Tuning a nanobody against a DUF3846 protein

The target is a DUF3846 domain-containing protein from Gemmiger: MNQNEEIRVLYVQPGKYPEEIKIPNTLETFQKYVCGSIESVRLDRDAYIICNDEGKLLPLPPNRLYGPTDFFAGPFLICGDGGEDLISLTDSQITKLQNMRKNITHP

The starting binder is a nanobody, numbered sequentially along its chain: EVQLVESGGGLVQPGGSLRLSCAASGGDFDFGFMGWFRQAPGKEREFVAAIITSNGKTAYADSVKGRFTISADNSKNTAYLQMNSLKPEDTAVYYCAKLHILGPPDWGQGTLVTVSS

Here is the predicted structure of the unmutated complex.
């Protein structure tokens, strides 16, 4: 575990503007931000969503729509896709995602 | 630009009912996922209810389950919150929000609900 390596991600809380934060690239940190066990969901070619895999069971409050008929529950993170690892989002990705006026869709 | 206009707030006795409306208009919008939140004085804004407008799937905060019902009329781009068995602790400003967009949620200006003898 590399304690010195942080990544730039978006932190999306229910009812709130996606916030750029820098966090350690560790499972423990991801679990802290999503309030439990994590699940990864592909957002697009270059990014993943890290979310709570049991959020509706807890329950956590509804956050954002996922496709036409489902939703993410609780806070989630958006991270860059580095292939084998999650990586920082680029400035361009952060700007695009923070201003996206569309719902998240299935890949 | 999207505009959300809440209405239906007011003063009501404990045990009473109110029906809130949230009309969405203007802009390029997808009326897909609507929610109600509330904020009491000195407290954080908290989730109340949400609805996916395409299939009617709902979610509620535990504190309002069985008393509040969210619904939507897609032909009018309007969400409703039927509030029954109201309690003094339901006193708050109620905000509707458009929640399906990844970017900033759109909020209404709020409507005050006061539950008092």
């Amino acid at each position: 575990m590399n304690q010195n390596e942080e990544i730039r991600v978006l932190y999306v809380q229910p009812g709130k503007y996606p916030e750029e934060i820098k966090i350690p690239n560790t499972l423990e940190t991801f679990q802290k931000y999503v309030c439990g066990s994590i699940e990864s969901v592909r957002l697009d070619r270059d990014a993943y969503i890290i979310c709570n895999d049991e959020g509706k069971l807890l329950p956590l409050p509804p956050n954002r729509l996922y496709g036409p008929t489902d939703f993410f529950a609780g806070p989630f993170l958006i991270c860059g896709d580095g292939g084998e690892d999650l990586i920082s989002l680029t400035d361009s990705q952060i700007t695009k995602l923070q201003n996206m006026r569309k719902n998240i869709t299935h890949p | 630009e999207v505009q959300l206009v809440e209405s239906g707030g007011g003063l009501v006795q404990p045990g009473g009912s109110l029906r809130l409306s949230c009309a969405a208009s203007g802009g390029d919008f997808d009326f897909g996922f609507m929610g109600w939140f509330r904020q009491a004085p000195g407290k954080e804004r908290e989730f109340v209810a949400a609805i996916i407008t395409s299939n009617g799937k709902t979610a509620y905060a535990d504190s309002v389950k069985g008393r509040f019902t969210i619904s939507a009329d897609n032909s009018k781009n309007t969400a409703y919150l039927q509030m029954n068995s109201l309690k003094p602790e339901d006193t708050a400003v109620y905000y509707c929000a458009k929640l399906h967009i990844l970017g900033p949620p759109d909020w209404g200006q709020g409507t005050l609900v006061t539950v008092s003898s």

All structures and binding changes here are computed by a model that predicts and rates each variant's interface, and none is measured.

The first mutant is F33W in CDR1, where phenylalanine rests against target residues P62, R64, L65 and F71. Predicted affinity decreases sharply. The model finds no reliable binding position, perhaps because the larger indole ring cannot fit here.

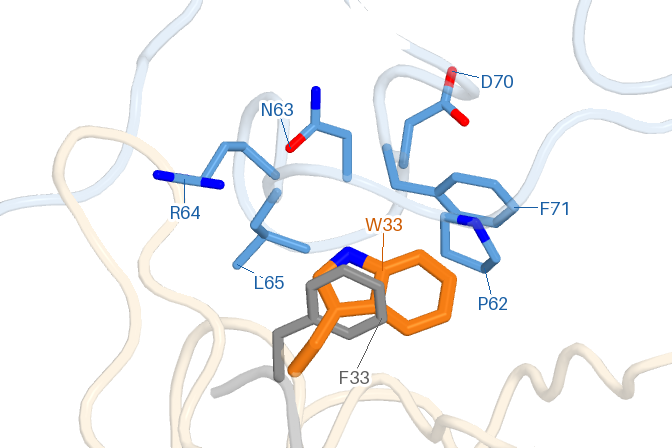
F33W laid onto the earlier design's pose near target P62, R64, L65 and F71, with the old side chain gray, the new one orange and target residues blue. These views use one predicted model apiece and draw its polar contacts as dashes; the text follows the consensus of the predictions, so the two can differ.

The next mutant combines F31Y in CDR1 with H100D in CDR3. F31 has no consistent target contact, while H100 touches the target's L65 and N103. The calculation favors the pair, and this becomes the current lead. Y31 grazes target L65 and P68, D100 keeps the L65 contact, and binder L99 gains a backbone hydrogen bond with L65. An acid may suit the neighborhood of target R64 and R101, but neither substitution can be credited alone.

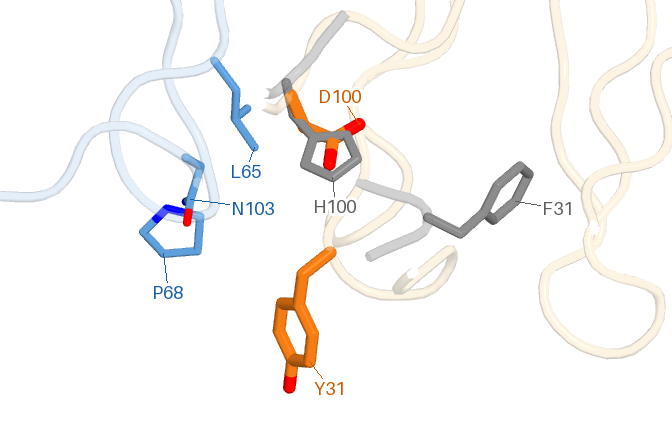
F31Y and H100D with target L65, P68 and N103.

L99S changes the CDR3 residue whose backbone bonds to target L65. It is strongly disfavored by the calculation, and no dependable complex emerges. Serine has the same backbone groups, so leucine's side chain may help hold the loop in place.

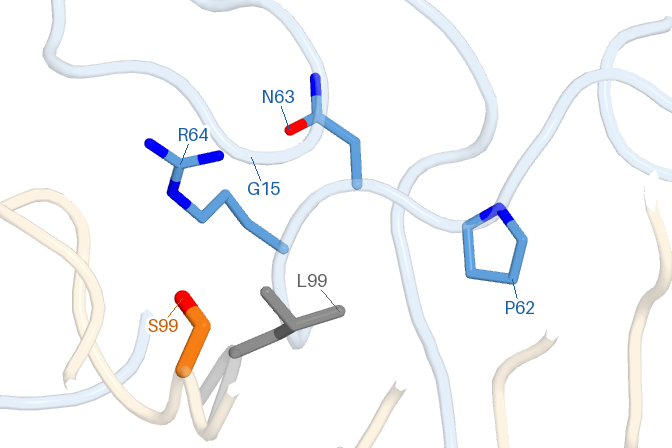
L99S with target G15, P62, N63 and R64.

L102Y alters a CDR3 leucine nestled among target F76, I78, L97, M100 and I104, with backbone hydrogen bonds to R64 and K102. Predicted affinity decreases steeply, and the binder's placement becomes uncertain. A long ring with a polar tip probably suits this hydrophobic pocket poorly.

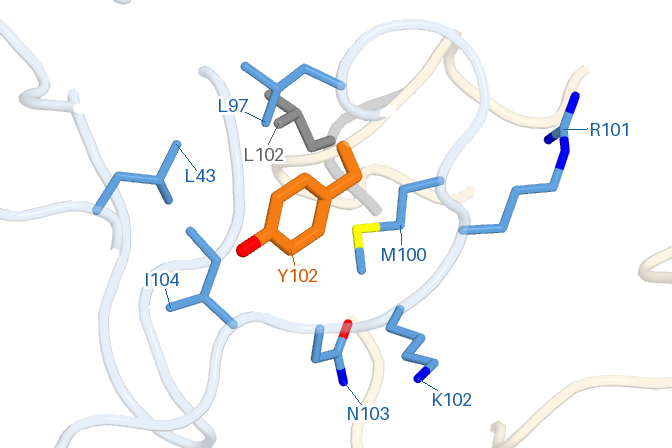
L102Y with target L43, L97, M100 and I104.

F33L replaces the ring that meets target P62, R64, L65 and F71. Predicted affinity increases, making this the current lead. Leucine keeps R64 and L65, touches P62 in later models, and gives up F71. Together with the tryptophan result, this suggests that the site prefers a hydrophobic group of moderate size.

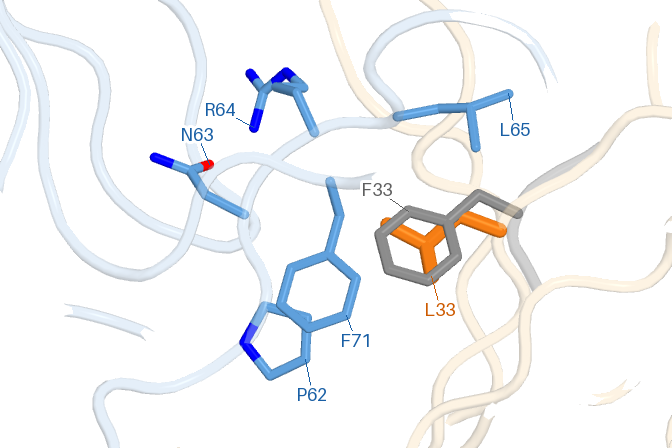
F33L with target P62, R64, L65 and F71.

L99N and D100R come together in CDR3. In the current lead, L99 touches target N63 and bonds to the L65 backbone, while D100 lies against L65. The calculation strongly disfavors the mutant and cannot settle on a bound arrangement. The lost leucine, the reversed charge, or both could be responsible.

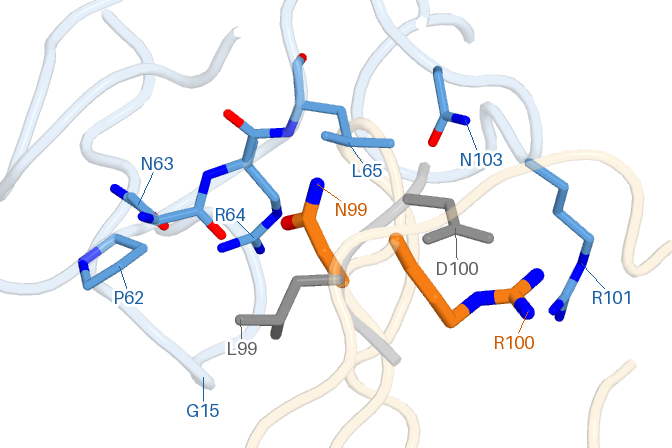
L99N and D100R with target N63, R64, L65 and R101.

P105E replaces a CDR3 proline that lies against target G15, K16 and R64. Predicted affinity decreases. Glutamate touches K16 and hydrogen-bonds to its backbone, and binder L102 reaches target V12. However, binder G103 loses its hydrogen bond to target R64, and binder Y31 leaves target P68. Proline's rigidity may help shape the loop.

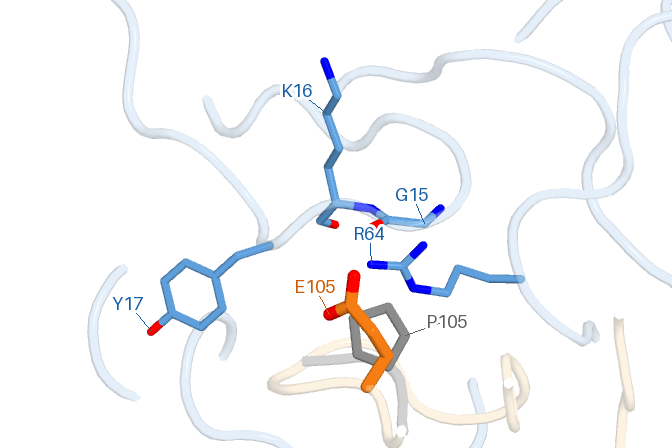
P105E with target G15, K16, Y17 and R64.

L102Y returns, now alongside L33, again replacing the leucine in the pocket of target F76, I78, L97, M100 and I104. It is disfavored by the calculation, though less severely than before. Tyrosine touches target L43, L97 and M100 but loses the rest of the pocket and the backbone bonds at this position. Binder residues 99 to 101 also rearrange their contacts around target R64, which suggests that the ring displaces the loop.

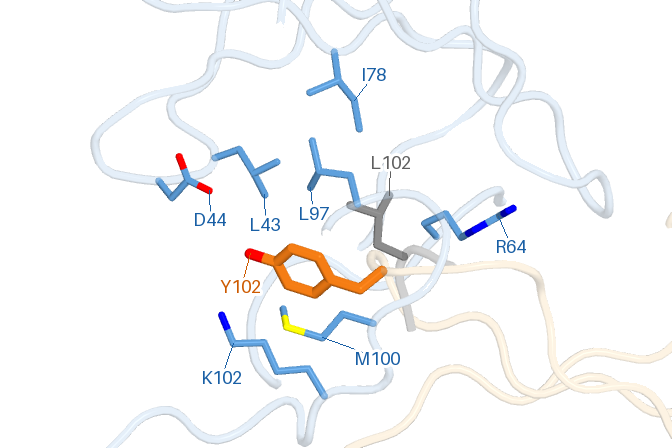
L102Y with target L43, R64, I78, L97 and M100.

D100K reverses the charge of the binder residue beside target L65. A large decrease in predicted affinity follows, with no trustworthy complex. This isolates position 100 and agrees with the mutant containing D100R. Repulsion from the target's R64, R101 or K102 is plausible, although D100 shows no salt bridge to them.

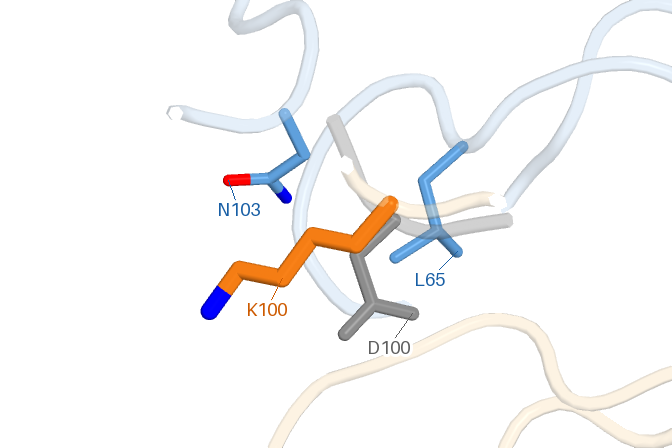
D100K with target L65 and N103.

I52L moves the branch point of a CDR2 side chain touching target T69, D70 and F71. The calculation favors it, and it is carried into the current lead. Leucine touches the same residues, while binder S54 loses a hydrogen bond to the backbone of target P68. The contacts do not explain the gain, though a subtly better fit is possible.

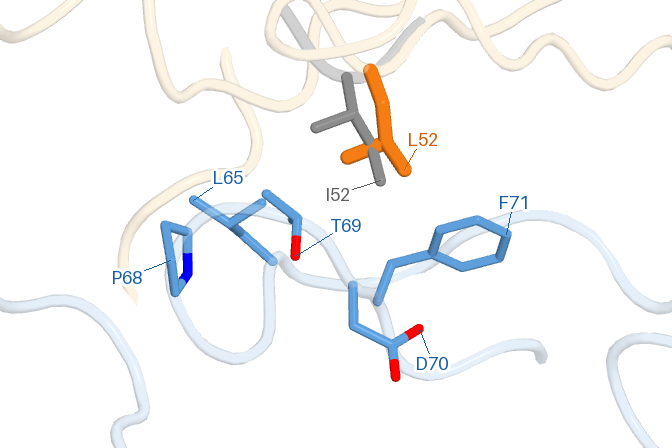
I52L with target T69, D70 and F71.

L33A and L52F shrink one binder leucine and enlarge another. L33 meets target P62, R64 and L65, and L52 meets T69, D70 and F71. Predicted affinity decreases greatly, and the model cannot place the binder with confidence. Alanine may leave a gap or phenylalanine may crowd the surface, but their effects cannot be separated.

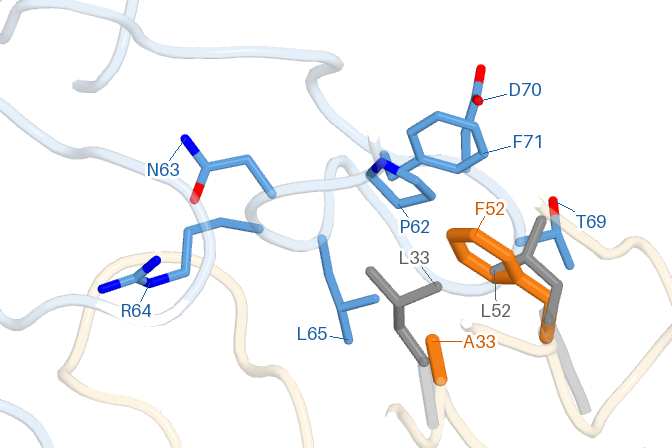
L33A and L52F with target P62, R64, L65, T69 and F71.

P105E is tried with L52 in place, the proline still lying against target G15, K16 and R64. This time the calculation disfavors it strongly. Glutamate forms a salt bridge with R64, but binder G103 again loses its bond to that residue, and binder L102 loses its backbone bond with target K102. A new charge pair apparently cannot make up for a disturbed loop.

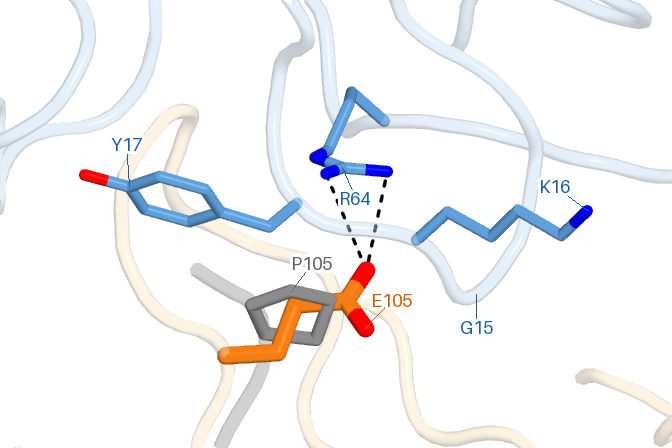
P105E with target G15, K16, Y17 and R64.

L99S is repeated on the current lead, where leucine touches target N63 and bonds to the L65 backbone. Predicted affinity decreases, less steeply than the first time. Serine keeps the backbone bond but touches R64 instead of N63, and binder P105 loses contact with target K16. This again suggests that leucine's bulk supports CDR3.

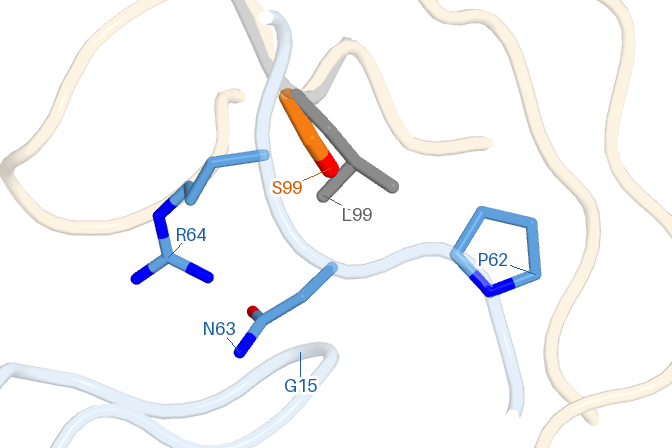
L99S with target G15, P62, N63 and R64.

G32S adds a small side chain in CDR1, where glycine only brushes target L65. The substitution is favored by the calculation and joins the current lead. Serine's contact with L65 is just as light, so the contacts offer no explanation. It may restrict the flexibility of CDR1.

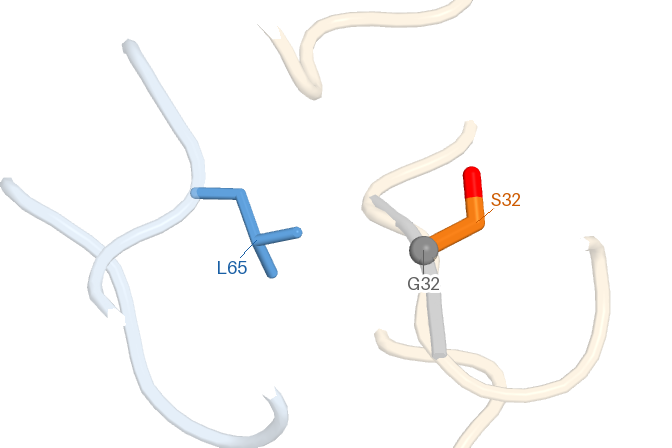
G32S with target L65.

P104S replaces the CDR3 proline resting on target Y17. Predicted affinity is essentially unchanged, and the current lead keeps its proline. Serine skims Y17 and R64, while binder L99 loses target N63 and binder G103 loses its bond to target R64. That bond evidently can go without a clear penalty, so its loss alone is unlikely to explain P105E.

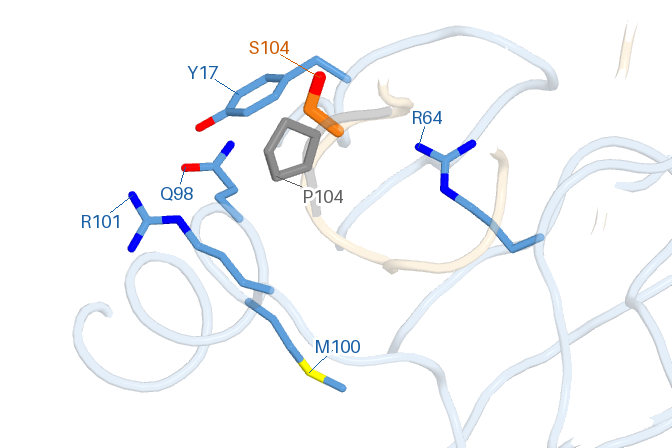
P104S with target Y17 and R64.

L52P changes the CDR2 leucine, which now touches target T69 and F71. The calculation disfavors it by a wide margin. Proline retains only F71, and binder K57 loses its own contact with F71. The short, rigid ring probably covers less surface and may distort CDR2.

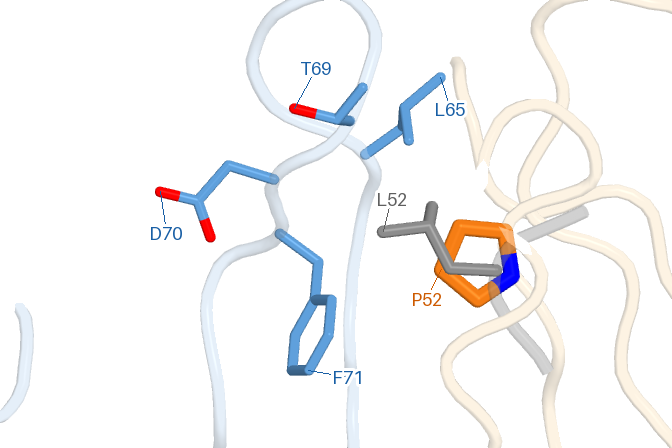
L52P with target T69, D70 and F71.

L33F restores the original residue where leucine meets target P62, R64 and L65. Predicted affinity decreases sharply. The ring regains F71, binder S54 bonds to target P68 again, and binder L102 reaches target V12. Yet binder Y31, K57 and L99 lose target T69, F71 and N63, respectively. The extra bulk seems to unsettle the surrounding loops, consistent with the earlier preference for leucine.

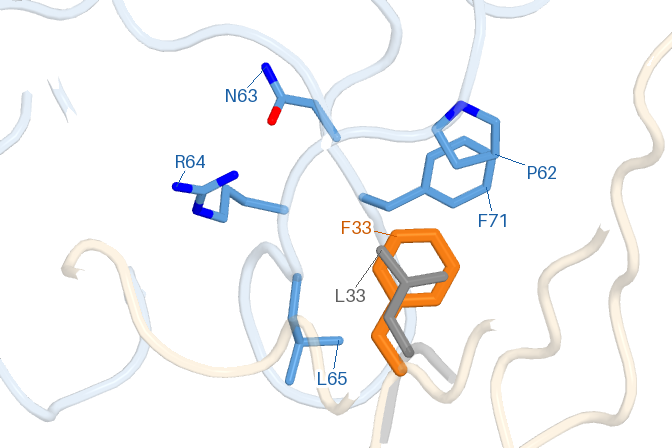
L33F with target P62, R64, L65 and F71.

The best design carries F31Y, G32S, F33L, I52L and H100D. The calculation favors it strongly over the start and models its interface with confidence. Its sequence is: EVQLVESGGGLVQPGGSLRLSCAASGGDFDYSLMGWFRQAPGKEREFVAAILTSNGKTAYADSVKGRFTISADNSKNTAYLQMNSLKPEDTAVYYCAKLDILGPPDWGQGTLVTVSS

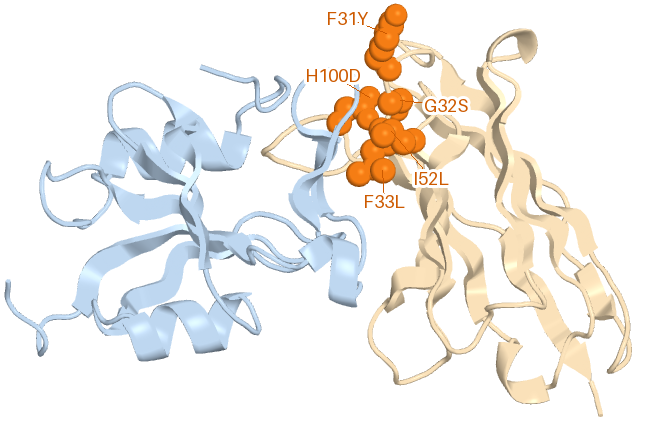
The final complex, with the target pale blue, the binder pale orange and the side chains that differ from the start as orange spheres.

The predictions favor a binder whose CDR3 places L102 in the target's hydrophobic pocket of F76, I78, L97, M100 and I104, with backbone hydrogen bonds to target R64, L65, M100 and K102. Leucine is preferred at binder position 99 and proline at 105, while 104 tolerates serine. Next to this, the target surface from P62 to F71 is best matched by leucines at binder positions 33 and 52. Serine is favored over glycine at 32, and Y31 and D100 are favored as a pair. Binder F37, F47 and W107 add framework contacts around target P14, G15, P61 and P62, and binder E44 and D106 form salt bridges with target K16 and R101, though none of these was varied.

The calculation argues against aromatic rings at binder position 33, tyrosine at 102, a positive charge at 100, small polar residues at 99, proline at 52 and glutamate at 105. Overall, it favors compact hydrophobic side chains and a well-supported CDR3 over added bulk or an isolated new polar contact.